# Redesigning a nanobody against a Hirschia protein, substitution by substitution

The target is a regulator of ribonuclease activity B domain-containing protein from Hirschia.

Target sequence: MFNYPDDFDGEMLGHIRDDGSDMDQPMVIDFAIDAHPENIAEKVAAACKTQLATKGYQVEIIEPDPEDPEDDRWSVYCSIHMIPVYEEIVQIQQELHAIAEPLGGAADGWGTYGNAPENN

Starting nanobody, numbered sequentially along the chain: QVQLVESGGGLVQPGGSLRLSCAASGFTLSTYNMGWFRQDPGKEREFVAALRSRFDFTAYADSVKGRFTISRDNAKNTLYLQMNNPKPEDTAVYYCARGIPPSTGLGRESFDYWGQGTQVTVSS

This is the structural model for those sequences.
Amino acid sequence: MFNYPDDFDGEMLGHIRDDGSDMDQPMVIDFAIDAHPENIAEKVAAACKTQLATKGYQVEIIEPDPEDPEDDRWSVYCSIHMIPVYEEIVQIQQELHAIAEPLGGAADGWGTYGNAPENN
Amino acid sequence: QVQLVESGGGLVQPGGSLRLSCAASGFTLSTYNMGWFRQDPGKEREFVAALRSRFDFTAYADSVKGRFTISRDNAKNTLYLQMNNPKPEDTAVYYCARGIPPSTGLGRESFDYWGQGTQVTVSS
Repeated sequence: MFNYPDDFDGEMLGHIRDDGSDMDQPMVIDFAIDAHPENIAEKVAAACKTQLATKGYQVEIIEPDPEDPEDDRWSVYCSIHMIPVYEEIVQIQQELHAIAEPLGGAADGWGTYGNAPENN
Repeated sequence: QVQLVESGGGLVQPGGSLRLSCAASGFTLSTYNMGWFRQDPGKEREFVAALRSRFDFTAYADSVKGRFTISRDNAKNTLYLQMNNPKPEDTAVYYCARGIPPSTGLGRESFDYWGQGTQVTVSS
């Protein structure tokens, strides 16, 4: 049974485990970067593609939804299939922030659907 | 300019309910981690609840789990704390706070803008 630190990342890992994921097996983790407006998203995505090129990330620009006033900012997702180790998740967020911050972006958390058995 | 303005505090009976509001201006509330803290006289502010900017994840202090609910209304740029079944030990000044990217900490050092606070008093 994993004991996670008492922060957002630790609390989230605890919820993923309690929802039935196997924390010793990989899952797709989406790391978000706030990167608004469009030209900042383009710069951040290009930098992520270059600097993470050999590390297995899928980099995607996420456009705002013009019909949703709550989704009005551009962002970049860097997604990777990995074992959800707390220290690695913290390190990845720091690395993504270091890429994004000089370009006008900021690391903006992460999420996953987990890896619990269910109807795929 | 960034502003956070709490409201909704007051006197409440044990077992009742109260909803605190935090109106944000000068920034888009949904792009930051947001938190509620509380403070007794002579003590440091303590974490109560937090809401992640993305993926709608919430975290709660053990002392309030199952009784308090943090939420937001993005159209109103407003954060809420629903306080159900309050106890005398919940008496405090409650503060709304904005998180500092990329920090994921739940301690007060992970937050850089604070409201003025709103007093909640739970009768004994």

All structures and outcomes here are computed by a structural model, and none has been verified by measurement.

## Trial 1: Arg52Asn

Arg52, in the binder's CDR2, rests against the target's Phe8 and hydrogen bonds to the backbone of Trp110. Replacing it with asparagine underperforms the starting design in silico.

The model cannot place the variant reliably, so there are no new contacts to inspect. Losing arginine's reach may matter in these surroundings, but that is a guess. The starting design remains the incumbent, the best so far.

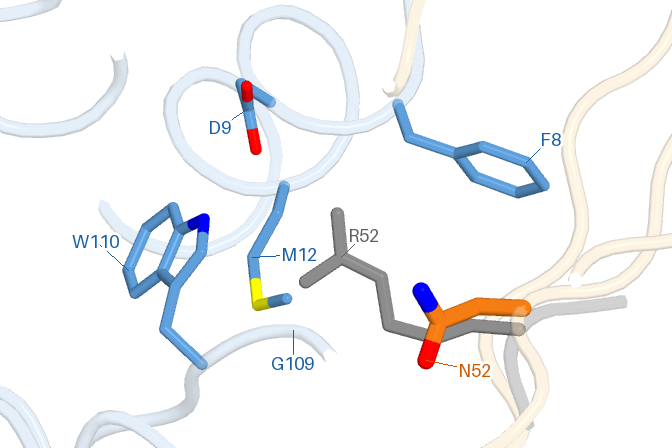
Arg52Asn near the target's Phe8 and Trp110, with the old side chain in gray, the new one in orange and target residues in blue. Here and below, any dashes link polar atoms that lie close in one sampled model; some don't hold up in repeat predictions, and the text doesn't count them.

## Trial 2: Arg52Glu and Phe57His

Here Arg52, with its contacts to Phe8 and Trp110, becomes glutamate. Phe57, a CDR2 residue lying against the target's Phe8, Glu11, Met12 and His15, becomes histidine. The pair is about level with the incumbent by the score and is not kept.

Glu52 still touches Phe8 but brings a negative charge near the target's Asp108. His57 retains only Met12, and the binder's Phe55 loses the target's Tyr77. These changes look unfavorable, so the contacts do not explain the tie.

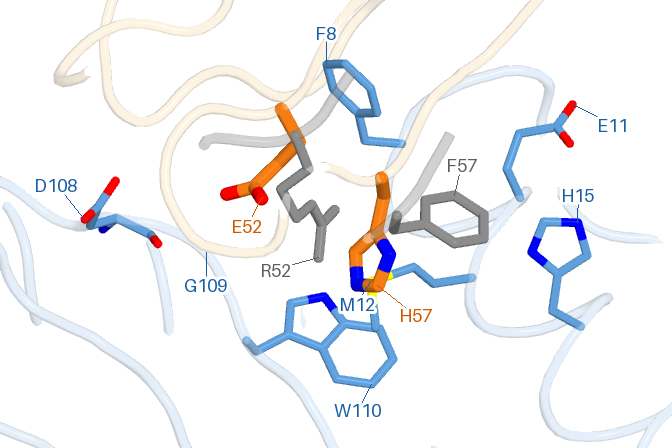
Arg52Glu and Phe57His with the target's Phe8, Glu11, Met12, His15, Asp108 and Trp110.

## Trial 3: Phe55Leu

The ring of Phe55, in CDR2, covers the target's Ala32, Tyr77, Gly109, Trp110 and Gly111. Leucine in its place is predicted to impair binding and is discarded.

No dependable binding mode emerges. Alanine and glycine leave a strand's surface exposed, and a flat aromatic ring probably covers it better than a smaller, branched side chain can.

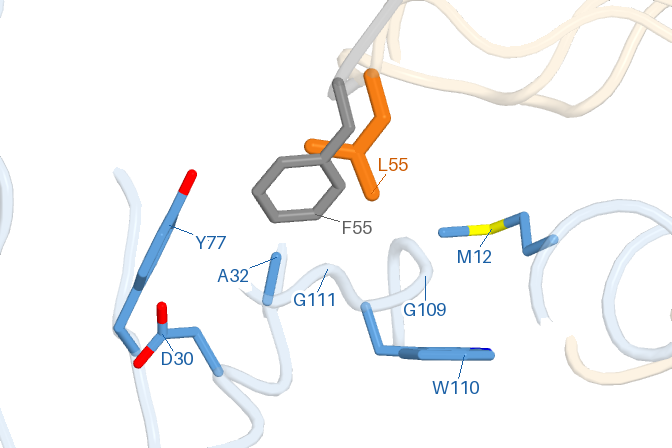
Phe55Leu over the target's Ala32, Tyr77, Gly109, Trp110 and Gly111.

## Trial 4: Ala59Ile

Ala59, further along CDR2, touches only the target's Glu11. With isoleucine there, the design outperforms the incumbent in silico by a wide margin and takes its place.

Ile59 keeps Glu11 and also reaches the target's Phe8, while Pro102 in CDR3 gains contact with the target's Gln93. The larger hydrophobic side chain likely fills space that alanine leaves empty, burying more of the Phe8 ring.

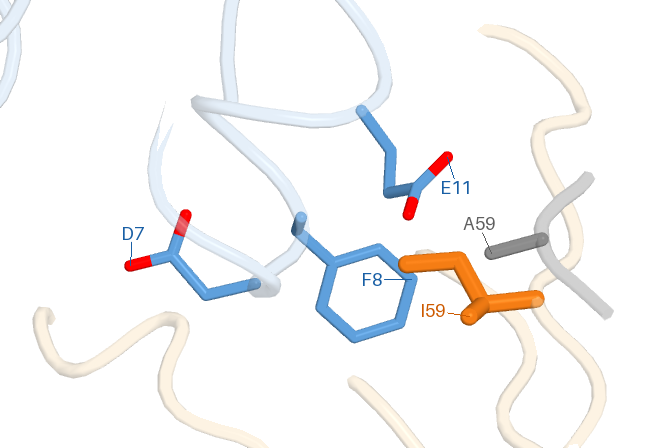
Ala59Ile beside the target's Phe8 and Glu11.

## Trial 5: Ala50Pro and Gly105Phe

Ala50 in CDR2 sits against the target's Phe8, and Gly105 in CDR3 only grazes Asp7. Changing them to proline and phenylalanine, respectively, is expected to hurt badly, and neither is carried forward.

The predicted complex is too uncertain to read. Proline could distort the backbone beside Phe8, or phenylalanine could crowd a loop that needs glycine's flexibility. Because they arrive together, neither can be singled out.

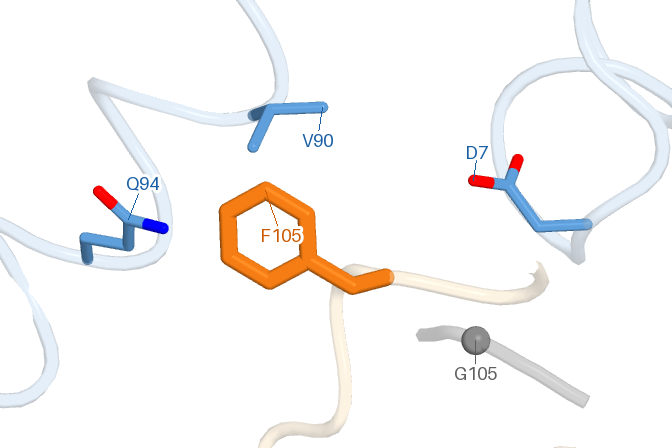
Gly105Phe near the target's Asp7, Val90 and Gln94, with the variant laid onto the earlier design's pose.

## Trial 6: Thr31Arg

In the incumbent, Thr31 of CDR1 touches the target's oppositely charged Asp34 and Arg73. An arginine here is inferior by the score, so threonine stays.

Arg31 forms a salt bridge with Asp34 but also presses its positive charge against Arg73. The binder's Arg54 gains a hydrogen bond to Ser75, while Asn74 loses its bond to Glu70 and Pro102 loses Gln93. Repulsion and these losses plausibly outweigh the new salt bridge.

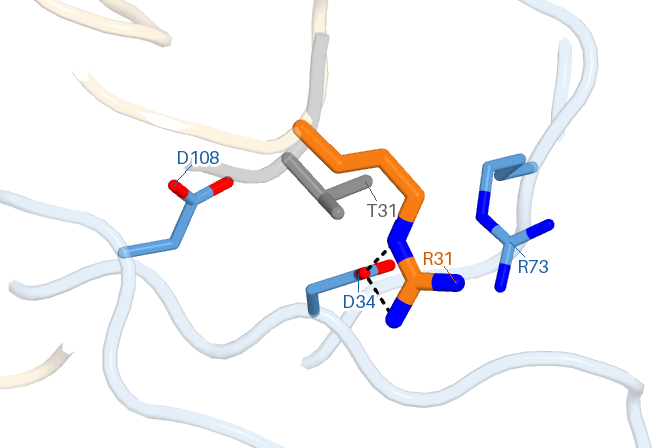
Thr31Arg with the target's Asp34, Arg73 and Asp108.

## Trial 7: Thr104Ser

Thr104 in CDR3 lies against the target's Phe8 and Asp9, making a backbone-to-backbone hydrogen bond with the first and another hydrogen bond with the second. Trimming it to serine is predicted to improve binding, and the variant becomes the incumbent.

Ser104 preserves those interactions and also touches and hydrogen bonds to the target's Asp7. Without threonine's methyl branch, the residue may settle more easily against this stretch of the target.

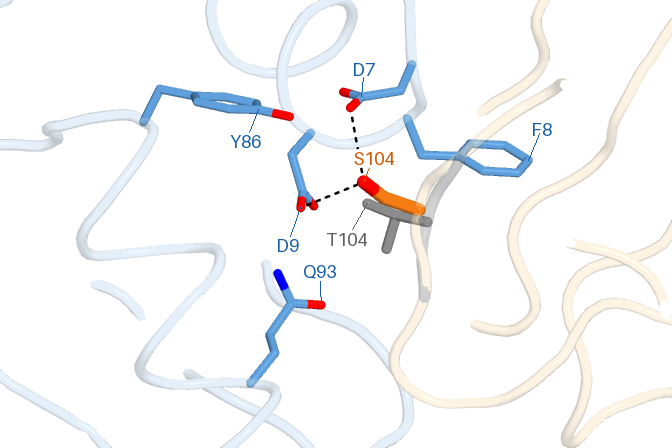
Thr104Ser alongside the target's Asp7, Phe8 and Asp9.

## Trial 8: Arg54Lys

Arg54 in CDR2 lies along the target's Ala32, Tyr77 and Asp108, forming a salt bridge with the aspartate. Lysine is expected neither to help nor to hurt, and arginine is retained.

Lys54 touches the same residues, trading the salt bridge for a hydrogen bond to the target's Ser75, while Ser104 loses some contact with Asp7. A long, positively charged side chain seems sufficient, even without that particular salt bridge.

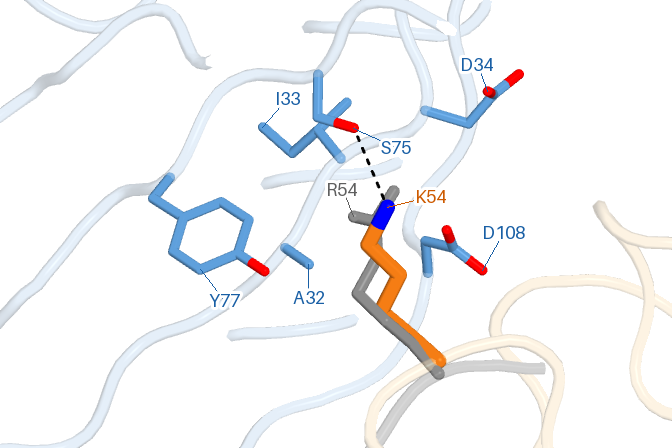
Arg54Lys among the target's Ala32, Ser75, Tyr77 and Asp108.

## Trial 9: Arg54Asp

The same arginine, paired with Asp108 and touching Ala32 and Tyr77, now becomes aspartate. This variant underperforms in silico and is dropped.

Asp54 touches the target's Asp108 and Gly109 and hydrogen bonds to the Trp110 backbone, but it sets one negative charge beside another. The binder's Pro101 gains Ala106, whereas Phe55 loses Ala32, Tyr77 and Gly109. A short, acidic residue probably both repels Asp108 and unsettles the neighboring ring.

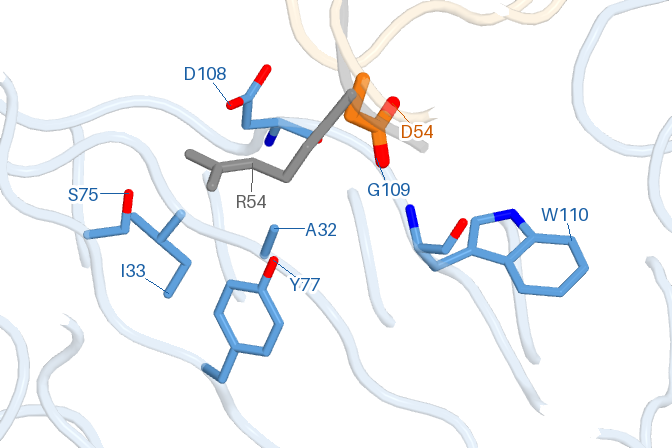
Arg54Asp with the target's Ala32, Tyr77, Asp108, Gly109 and Trp110.

## Trial 10: Phe57Met

At this stage the binder's Phe57 contacts Glu11, Met12 and His15 of the target. Methionine is superior by the score and joins Ile59 and Ser104 in the new incumbent.

Met57 gives up His15, keeps Glu11 and Met12, and reaches Phe8. The binder's Arg54 also gains a hydrogen bond to Tyr77. A flexible hydrophobic chain may adapt well to this helical surface in the company of the current neighbors.

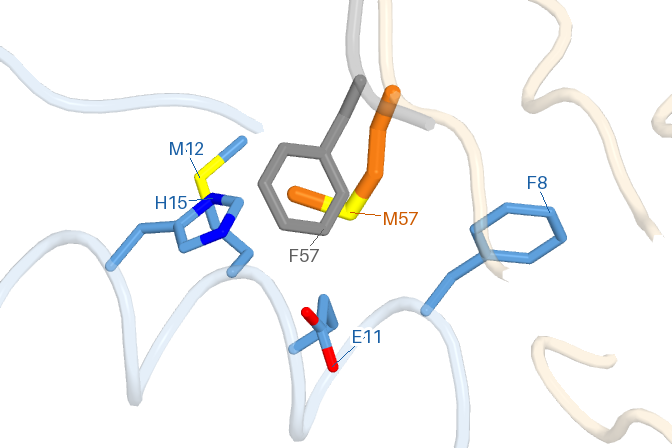
Phe57Met against the target's Phe8, Glu11, Met12 and His15.

## Trial 11: Ser104Thr

The binder's Ser104 hydrogen bonds to Asp7, Asp9 and the Phe8 backbone. Restoring threonine, now with Met57 present, is expected to hurt, so serine stays.

Thr104 holds on to Phe8 and Asp9 but not Asp7, and Arg54 loses its hydrogen bond to Tyr77. The preference for serine therefore holds in a second background, consistent with the methyl branch fitting poorly.

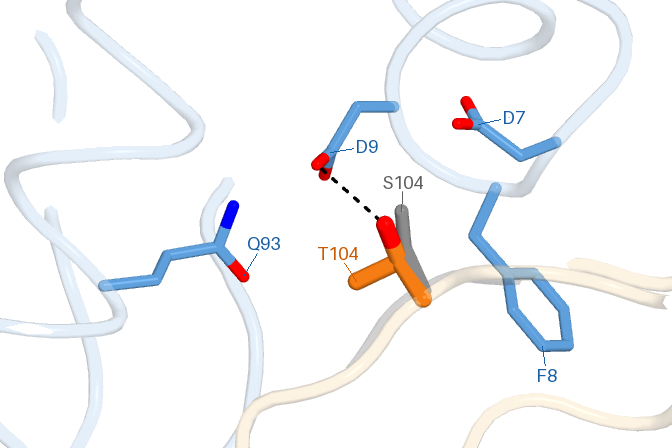
Ser104Thr next to the target's Asp7, Phe8 and Asp9.

## Trial 12: Arg52Thr

The binder's Arg52 still spans the target's Phe8 and the backbone of Trp110. Threonine here is predicted to impair binding severely and is rejected.

Thr52 keeps Phe8 but makes no hydrogen bond to the target, and the binder's Phe55 loses Ala32, Tyr77 and Gly109. The same Phe55 contacts vanish with Arg54Asp, suggesting that both substitutions disturb how CDR2 presents its ring.

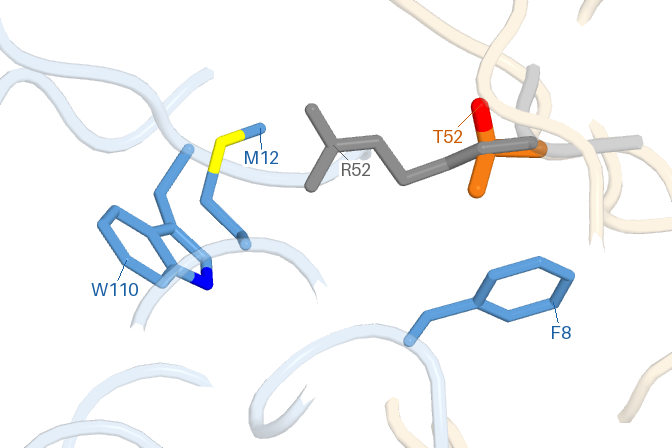
Arg52Thr near the target's Phe8, Met12 and Trp110.

## Trial 13: Ser104Gly

This substitution removes the side chain of Ser104, which nestles against the target's Asp7, Phe8 and Asp9 and hydrogen bonds to both aspartates. Glycine performs about as well as serine in silico, and the incumbent is unchanged.

Only the backbone hydrogen bond with Phe8 survives. Serine's bonds to the aspartates thus appear dispensable, and its advantage over threonine more likely comes from being small and unbranched.

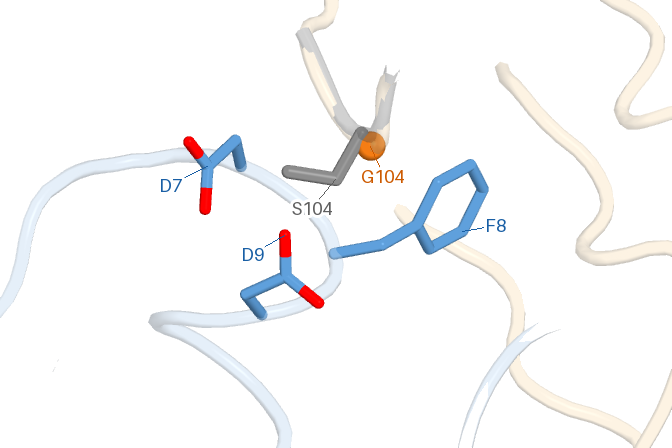
Ser104Gly beside the target's Asp7, Phe8 and Asp9.

## Trial 14: Leu51Phe

Leu51 in CDR2 has only marginal contact with the target's Phe8. Enlarging it to phenylalanine is predicted to leave binding about the same, and leucine is kept.

Phe51 is just as peripheral, and the framework residue Asn74 loses some contact with the target's Glu70. The added bulk probably points away from the interface.

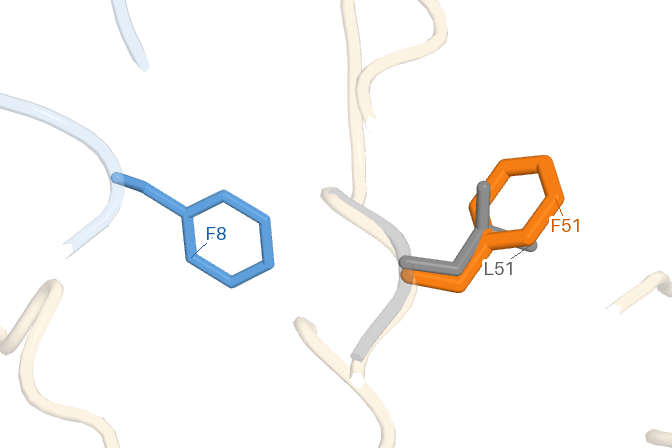
Leu51Phe and the target's Phe8.

## Trial 15: Leu106Val

Leu106 in CDR3 leans on the target's Asp7 and Phe8. Shortening it to valine makes little difference by the score, so the incumbent stands.

Val106 merely brushes the target's Asp6, and Ser104 loses its interactions with Asp7. This edge of the interface seems to contribute little, in agreement with the glycine result at position 104.

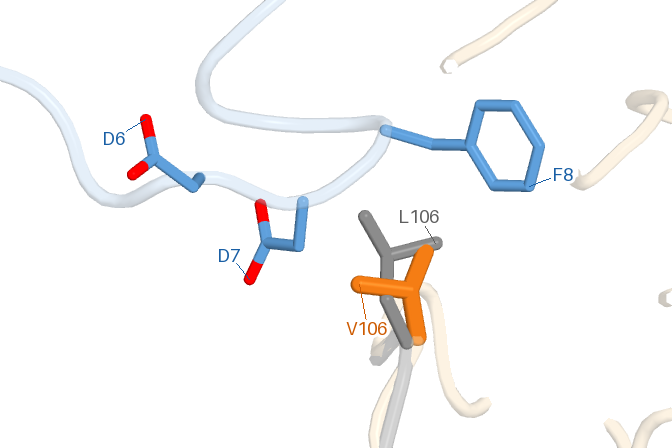
Leu106Val near the target's Asp6, Asp7 and Phe8.

## Trial 16: Arg52Asn and Met57Phe

Arg52, which contacts Phe8 and the Trp110 backbone, becomes asparagine. Met57, which touches Phe8, Glu11 and Met12, returns to phenylalanine. Together they outperform the incumbent in silico, and both are adopted.

Asn52 keeps Phe8 and hydrogen bonds to the target's Asp108, while Phe57 touches Glu11 and Met12. The binder's Arg54 gains a hydrogen bond to Ser75, and Pro101 reaches His97. Meanwhile, Ser53 loses its bond to Asp108, Asn74 loses its bond to Glu70, and Phe55 loses Tyr77.

This comparison alone cannot divide the credit. However, the variant differs only by Asn52 from the trial 7 design, which the displaced incumbent had already beaten. The substitution that fails in trial 1 therefore appears helpful once Ile59 and Ser104 are present, perhaps because they steady the interface enough for asparagine to engage Asp108.

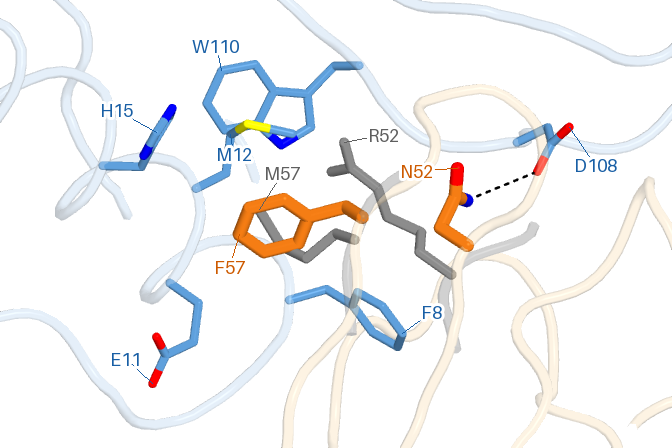
Arg52Asn and Met57Phe with the target's Phe8, Glu11, Met12, Asp108 and Trp110.

## The resulting design

The best design overall is the trial 16 variant, carrying Arg52Asn, Ala59Ile and Thr104Ser relative to the start. It is far superior to the starting nanobody by the score, and its interface is predicted with confidence.

Final sequence: QVQLVESGGGLVQPGGSLRLSCAASGFTLSTYNMGWFRQDPGKEREFVAALNSRFDFTIYADSVKGRFTISRDNAKNTLYLQMNNPKPEDTAVYYCARGIPPSSGLGRESFDYWGQGTQVTVSS

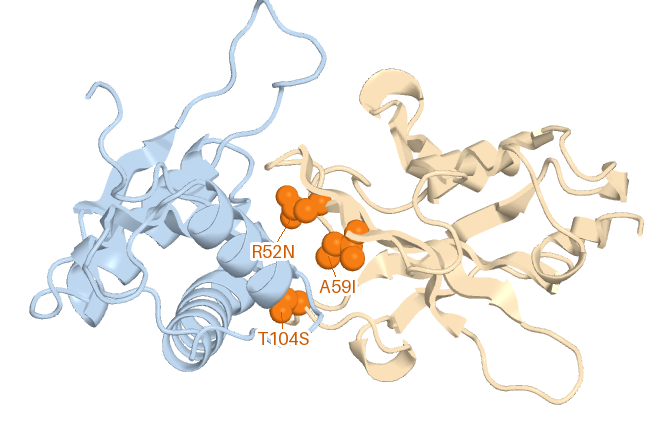
The whole final complex, with the target in pale blue, the binder in pale orange and the side chains that differ from the start as orange spheres.

## What this target wants from a binder

The predictions favor a binder that surrounds the target's Phe8, here with Asn33, Ala50, Asn52, Ile59, Ser104 and Leu106. Hydrophobic bulk at position 59 gives the standout gain. Position 104 favors a small, unbranched residue that keeps the backbone hydrogen bond to Phe8, and position 57 accommodates methionine or phenylalanine against Glu11 and Met12.

On the target's strands, the model favors an aromatic ring at binder position 55, over Ala32 and Gly109 to Gly111, and arginine or lysine at position 54, beside Asp108. Position 52 depends on context, with asparagine preferred to arginine only in the later background. Positions 51 and 106 tolerate the hydrophobic swaps tried.

The predictions argue against threonine at 52, aspartate at 54, leucine at 55, and Pro50 combined with Phe105. They also disfavor arginine at 31, where a salt bridge to the target's Asp34 comes with a like charge beside Arg73.